Editing a nanobody against an ImmA/IrrE family metallo-endopeptidase

The target is an ImmA/IrrE family metallo-endopeptidase from Eubacteriales: MSLCEVVEKDSVIAELVDLGKRKDLEIIIKPFKSRARGLMVGKTIAIRKGLSIEEMRYTLAHEMAHAYLHSDKGNTIFSEKHSEYEEQADRAAMMLLDLLEKKKALN

The starting nanobody and first reference, numbered sequentially rather than by an antibody scheme: QVQLQESGGGLVQAGGSLRLSCAASGSDVSTNSVTWYRQAPGKQREWVATMRLTGAKLYASSVEGRFTLSRDNAKNTVYLQMNSLKPEDTAVYYCNLIEGLSEYWGQGTQVTVSS

Predicted structure:
Amino acid sequence: MSLCEVVEKDSVIAELVDLGKRKDLEIIIKPFKSRARGLMVGKTIAIRKGLSIEEMRYTLAHEMAHAYLHSDKGNTIFSEKHSEYEEQADRAAMMLLDLLEKKKALN
Amino acid sequence: QVQLQESGGGLVQAGGSLRLSCAASGSDVSTNSVTWYRQAPGKQREWVATMRLTGAKLYASSVEGRFTLSRDNAKNTVYLQMNSLKPEDTAVYYCNLIEGLSEYWGQGTQVTVSS
């Protein structure tokens, strides 16, 4: 399923994609050789092809959180604070999803 | 006042099982995301599993297939069934609830897996 098809079918992912565009982020779906669900390199968020809608919501929200919280930290994978940054991104992603998903439920 | 109480930790031999409980008051587990984190001595706290408000269940790769989330809305409780436990699962397990921009933590429950 292409990103365009997913955006048409899921309003939460559509909102996340819109937020990414406002942050000048490119979002792509591609096959991964590793078990990673997503990654961000520069201004590009890559999402693993074949994720469920729920996995895609989580993964996109998590990478979006990195874009907002950690964009000025350089390559966080080599930081001694890497685990701290991942935890911060996860908690922020859950807050973002809570807001977007409750907005959807009101409709 | 939102409060979270973890329970069910203890000492178990490798290969054994434990079920952790996160009982919430002041907020509903059925309409909010509840997440389990764990922290081993000398390590940073890490994500384990999330019960999303939608009912979706997400797991860290290190526990997928061994740990299972469930939810009892009548008891306002989220459970983490931990099977095939390994010594590297030894940690304090914390329950976290996200409600909008608010975040709540329990006090933690110790899980110790001996070889």

All structures and effects described here come from computation, and none has been measured by experiment.

Problem 1. In the binder, R52 (CDR2) forms salt bridges with target E54 and E101, and the backbone of G100 (CDR3) hydrogen-bonds to target D98. What do R52E and G100V do together?

Solution. The variant ranks far worse and has no reliable pose. Glutamate probably repels the acids that arginine pairs with, though the valine may also matter.

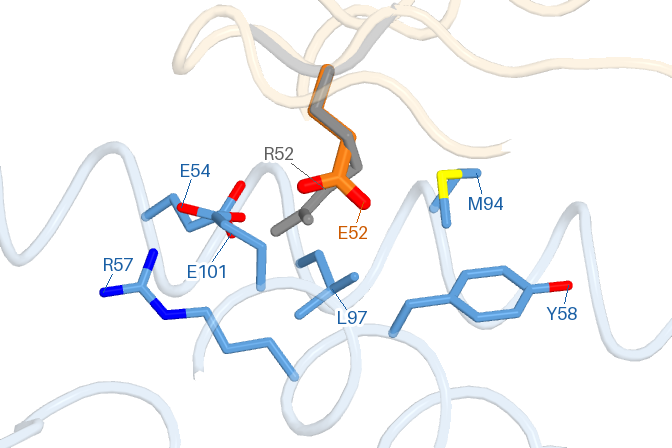
R52E overlaid on the reference pose near target E54 and E101, with the old side chain gray, the new one orange and target residues blue. In every panel, a dashed line is a polar contact in that particular model; the discussion ignores those that don't recur across predictions.

Problem 2. S33 in CDR1 grazes target M94. How does S33K fare?

Solution. Predicted binding is reduced, and the binder's placement becomes uncertain. A long, charged side chain may fit poorly beside the methionine.

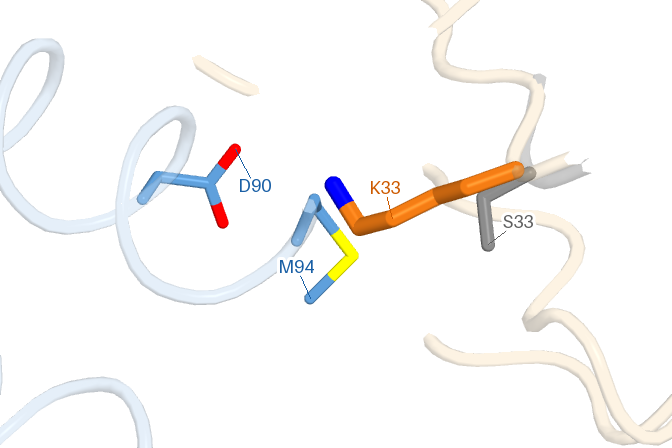
S33K overlaid on the reference pose, with target D90 and M94.

Problem 3. The backbone of T31 (CDR1) hydrogen-bonds to target K102, while E103 (CDR3) pairs with target R91 and rests against M95. What follows from T31V with E103L?

Solution. The calculation strongly disfavors the pair and finds no dependable pose. Leucine cannot form the salt bridge, a plausible cause, although neither edit is tested alone.

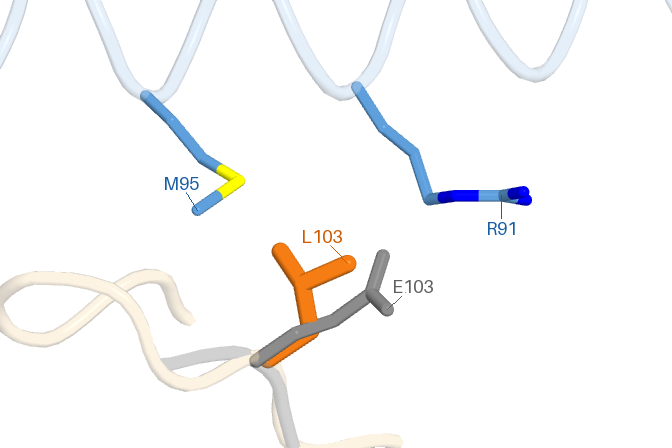
E103L with target R91 and M95.

Problem 4. T35 (CDR1) lightly touches target D90 and M94, Y59 (CDR2) brushes target R37, and G100 bonds to target D98. How do T35I, Y59T and G100L rank?

Solution. They rank far worse, with no clear placement. Like the first variant, this one replaces G100, hinting that the loop needs glycine's small size or flexibility.

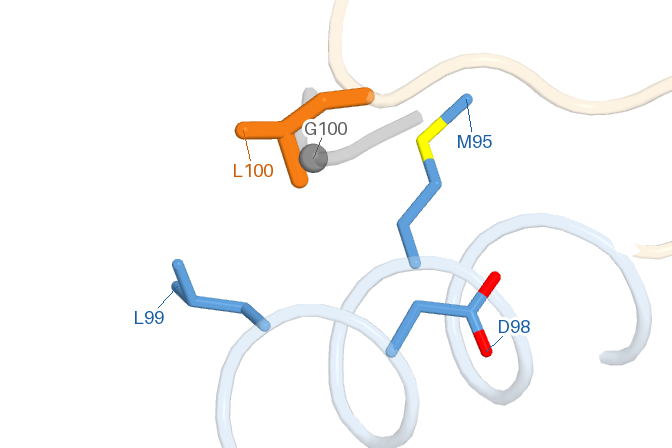
G100L with target M95, D98 and L99.

Problem 5. N32 (CDR1) hydrogen-bonds to target K102, L53 (CDR2) lies against target E101 and K102, and L101 (CDR3) meets target L99. What about N32G, L53Y and L101K?

Solution. The set is computed to be highly unfavorable. Three contact positions change at once, and with no trustworthy pose their effects cannot be separated.

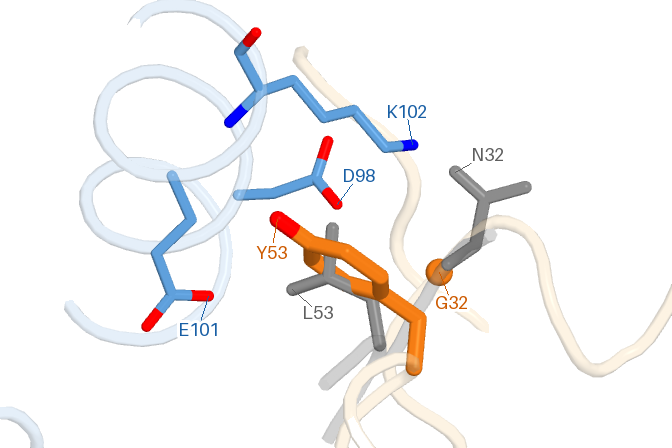
L53Y and N32G with target D98, E101 and K102.

Problem 6. T54 in CDR2 skims target E54, R57 and E101. Does T54V, which swaps a hydroxyl for a methyl, matter?

Solution. It ranks worse. Valine grazes only target E54, and binder L53 leaves target K102, although binder W47 and I98 gain packing. The hydroxyl probably suits these charged surroundings better.

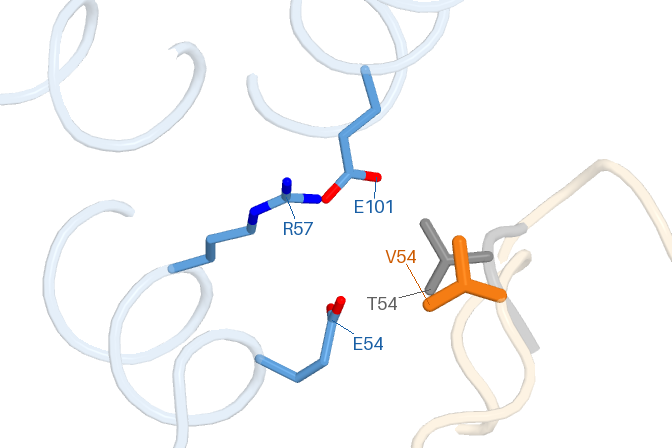
T54V with target E54, R57 and E101.

Problem 7. Binder R52 pairs with target E54 and E101 but also lies beside the target's positive R57 and nonpolar M94. Binder T31 bonds to target K102, and binder Y59 brushes target R37. What do T31S, R52F and Y59W do?

Solution. Predicted binding is greatly improved, and this variant becomes the reference. F52 settles against target M94 and L97, the W59 backbone bonds to target R37, and S31 only grazes K102. In the framework, W47 gains target Y58 and M94, Q44 bonds to target E87, and Y37 loses target E87 and D90. Hydrophobic packing at position 52 may outweigh salt bridges made beside a like charge, but the credit belongs to the set.

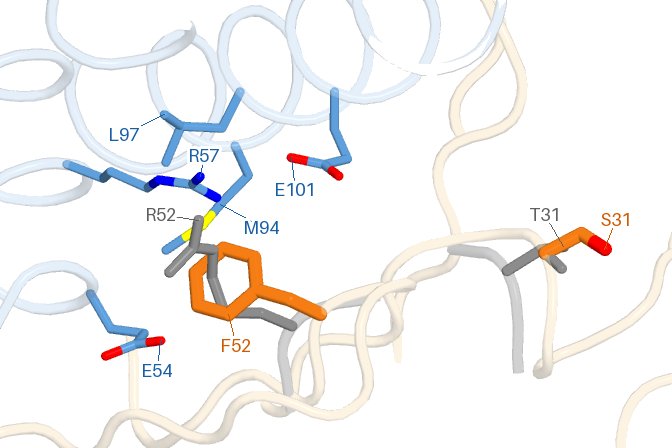
R52F and T31S with target E54, R57, M94, L97 and E101.

Problem 8. Binder S31 grazes target K102, F52 covers target M94 and L97, and I98 (CDR3) contacts target M94, M95 and D98. How do S31D, F52L and I98F compare?

Solution. Predicted binding is essentially unchanged, so the reference stays. The D31 backbone bonds to K102, L52 shifts to target E54, and F98 lies against target R91 and M95. Binder S33 and L53 engage target D98, while Q44 loses its bond to target E87. Gains and losses may cancel.

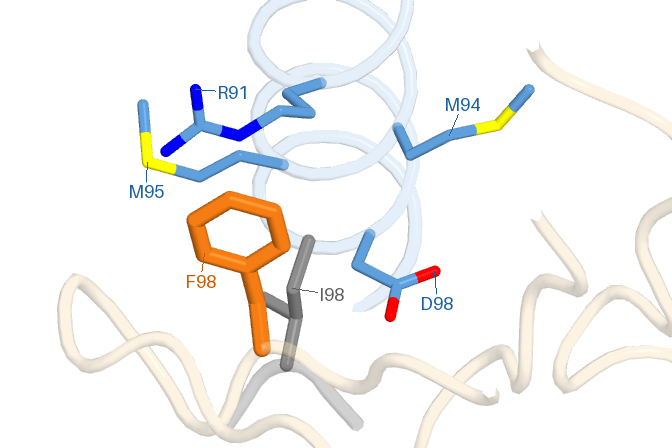
I98F with target R91, M94, M95 and D98.

Problem 9. In CDR2, L53 rests on target E101 and K102, and L58 on target E55 and Y58. What is the effect of L53I with L58I?

Solution. The variant ranks far worse. I58 keeps its partners, but I53 loses K102, and binder Q44 no longer bonds to target E87. These modest changes do not explain so large a drop.

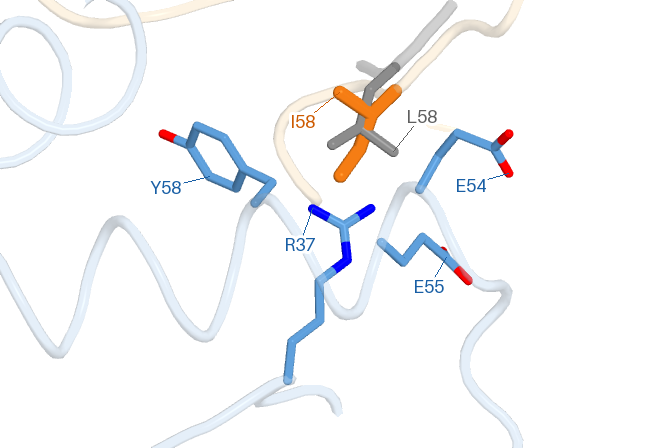
L58I with target E55 and Y58.

Problem 10. Binder F52 sits against target M94 and L97. What happens with F52I?

Solution. Predicted binding is sharply reduced, and no convincing pose emerges. Since leucine is tolerated here alongside other edits, isoleucine's branching close to the backbone may be the difficulty.

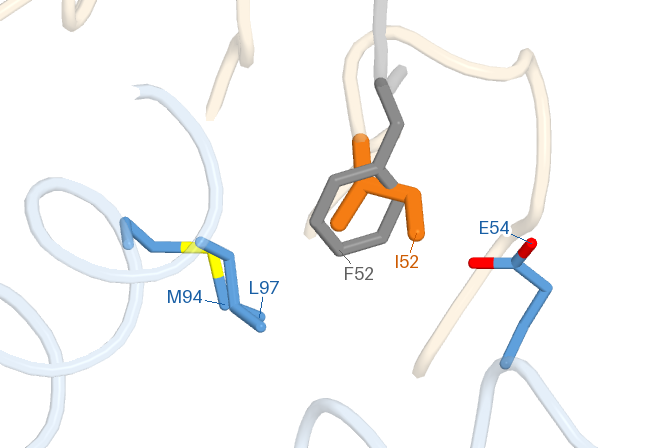
F52I with target E54, M94 and L97.

Problem 11. Binder L53 contacts target E101 and K102, and binder I98 contacts target M94, M95 and D98. Where do L53I and I98L rank?

Solution. They rank about level with the reference, which is kept. L98 retains the same partners and I53 again loses K102, while binder S33 bonds to target D98 and L58 reaches target E54. This casts suspicion on L58I in Problem 9, unless I98L is masking a cost of L53I.

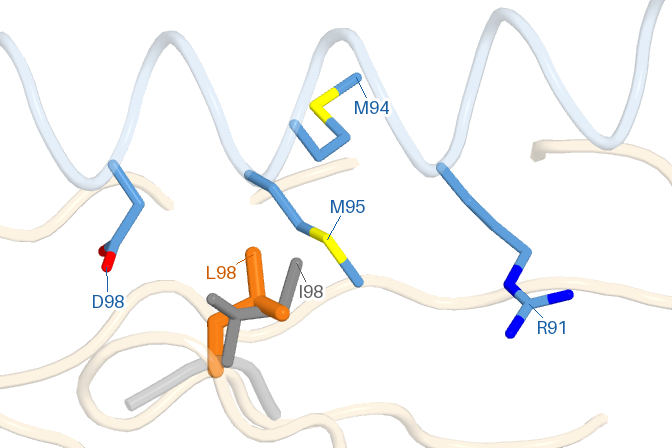
I98L with target M94, M95 and D98.

Problem 12. T50 (CDR2) meets target M94, L58 meets target E55 and Y58, and G100 skims target M95, D98, L99 and K102. What comes of T50S, L58E and G100A?

Solution. The combination is strongly disfavored by the calculation, leaving the pose unresolved. A glutamate beside target E55 could be repelled, and either other edit may add to the cost.

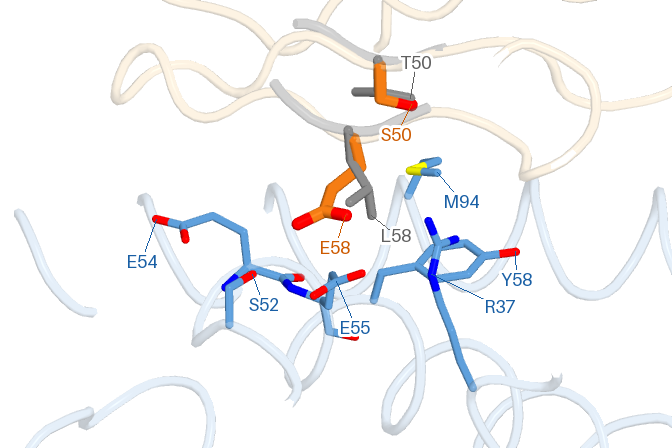
L58E and T50S overlaid on the reference pose, with target E55, Y58 and M94.

Problem 13. Binder L101 leans on target L99. How does L101R fare?

Solution. It ranks far worse. Arginine finds no lasting partner, and binder T54 loses its packing against target E101. This nonpolar spot appears to need a nonpolar side chain.

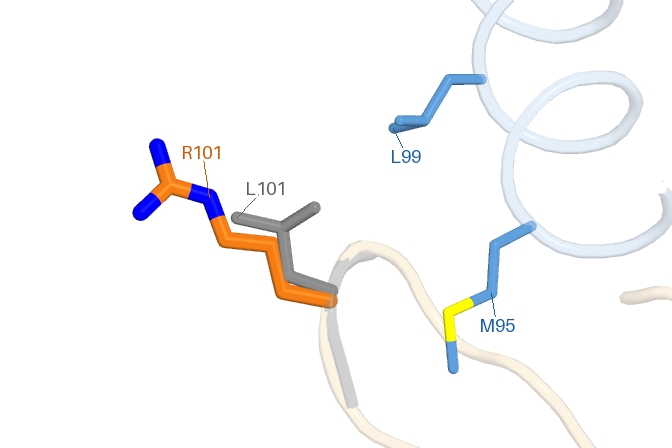
L101R with target M95 and L99.

Problem 14. Binder L58 fits against target E55 and Y58. What does L58Y do?

Solution. The edit is computed to be very unfavorable, and the binder cannot be placed with confidence. The ring may be too bulky for a site that seems to prefer leucine's shape.

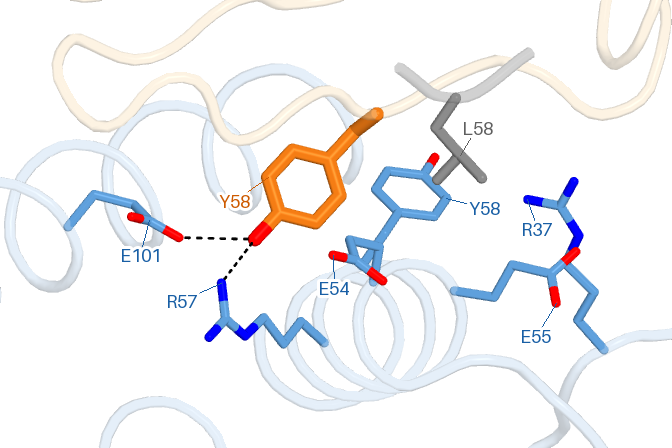
L58Y with target E54, E55 and Y58.

Problem 15. Binder S33 now grazes target D98, and binder E103 forms a salt bridge with target R91. How do S33I and E103W compare?

Solution. Predicted binding is greatly reduced, with no settled pose. Losing the salt bridge and crowding position 33 are both plausible causes, consistent with earlier variants.

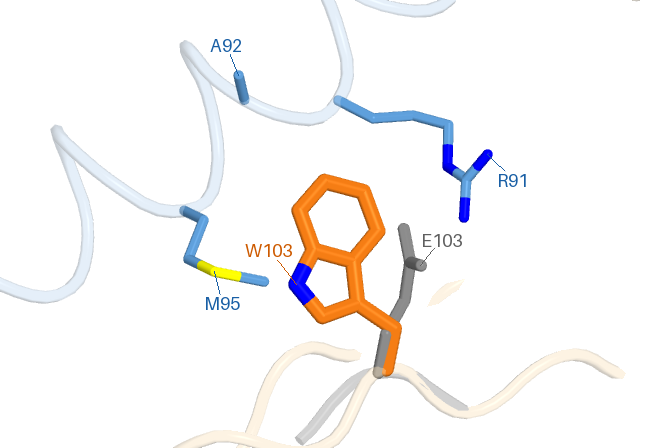
E103W overlaid on the reference pose, with target R91, A92 and M95.

Problem 16. Binder N32 bonds to target K102, S33 lies near target D98, and I98 contacts target M94, M95 and D98. What about N32F, S33D and I98R?

Solution. This variant ranks far worse and yields no reliable structure. Any edit could contribute: F32 cannot make a side-chain hydrogen bond, D33 faces another acid, and R98 brings charge to the methionines.

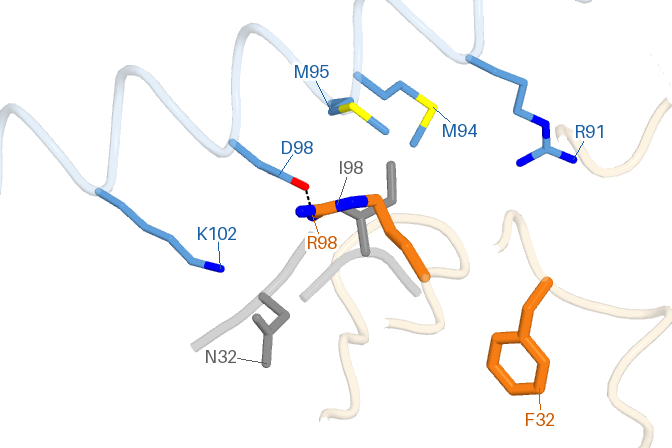
I98R and N32F with target M94, M95, D98 and K102.

Problem 17. Binder T50 presses against target M94. What follows from T50P?

Solution. The calculation heavily disfavors it and gives no clear pose. Proline lacks a backbone NH and may distort the strand leading into CDR2.

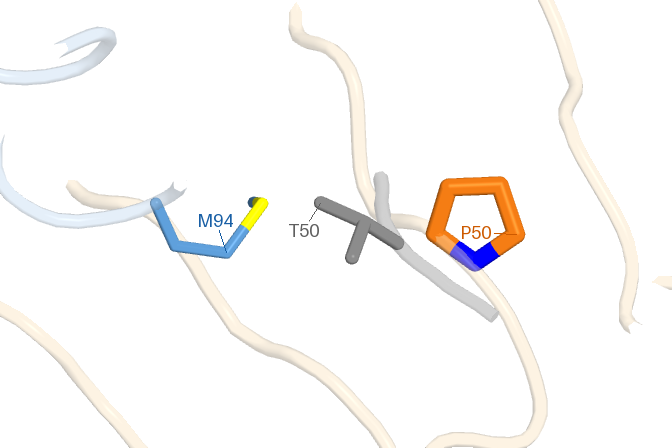
T50P with target M94.

Problem 18. In CDR3, I98 touches target M94, M95 and D98, while S102 has no consistent target contact. How do I98L and S102K rank?

Solution. The variant ranks better and becomes the reference. L98 keeps the same partners and K102 finds none, so the contacts do not explain the gain. Leucine may fit more comfortably, or lysine may complement the target's acidic surface from a distance.

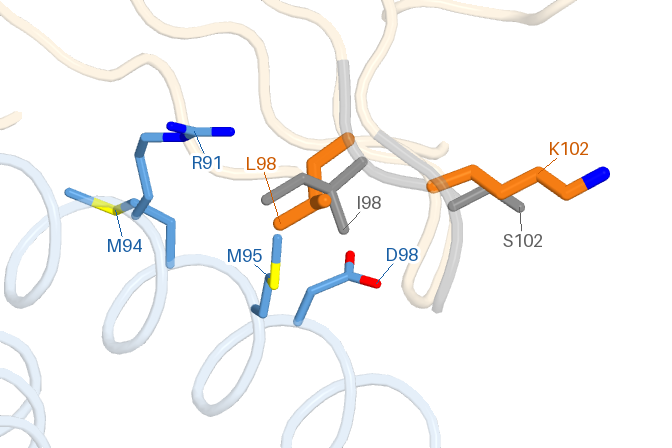
I98L and S102K with target R91, M94, M95 and D98.

Problem 19. Binder L98 lies against target M94, M95 and D98. What does L98F do?

Solution. Predicted binding is improved, and the edit is kept. F98 rests on target R91 and M95, while binder S33 gains hydrogen bonds to target D98 and L53 packs against that same residue. Framework E64 is no longer close to the like-charged target E55, though binder E103 loses target M95. The ring probably suits the flat arginine group and may let the neighboring loops seat better.

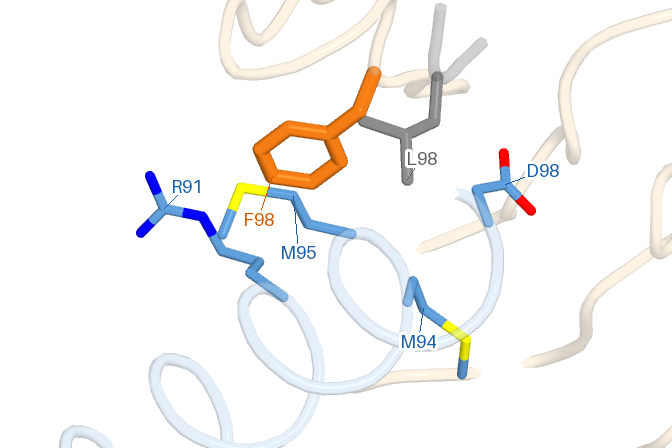
L98F with target R91, M94, M95 and D98.

The best design overall carries T31S, R52F, Y59W, I98F and S102K, ranks far better than the start, and has a confidently predicted interface: QVQLQESGGGLVQAGGSLRLSCAASGSDVSSNSVTWYRQAPGKQREWVATMFLTGAKLWASSVEGRFTLSRDNAKNTVYLQMNSLKPEDTAVYYCNLFEGLKEYWGQGTQVTVSS

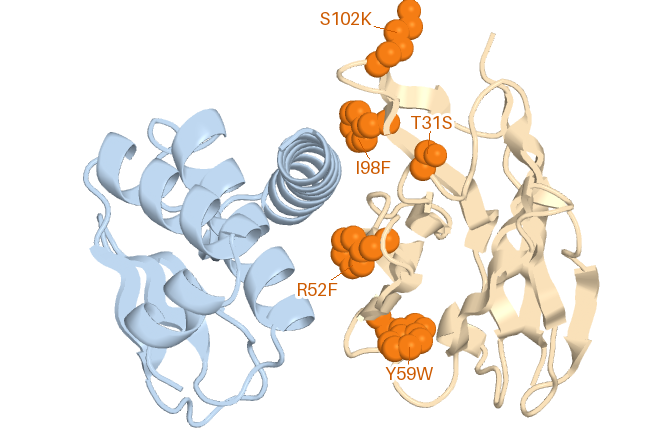
The final complex, with the target pale blue, the binder pale orange and side chains that differ from the start as orange spheres.

The predictions favor a binder that covers the target's helical patch of M94, M95 and L97 with well-shaped hydrophobic side chains. Phenylalanine is preferred at binder positions 52 and 98, supported by W47, T50 and L101. Leucine is preferred at binder position 58, against target E55 and Y58.

Around this patch, the favored design keeps polar partners for the target's charges. Binder E103 pairs with target R91, N32 bonds to target K102, and the small S33 bonds to target D98. The framework takes part too, with Q44 and R45 meeting target E87, Y37 and W105 flanking target R91, and E64 pairing with target R37.

The predictions argue against isoleucine at binder position 52, tyrosine at 58, valine at 54, proline at 50, and long positive side chains at 33 or 101. Less certainly, because these edits only appear in combinations, they also disfavor acids at 52 or 58 and replacing G100 or E103.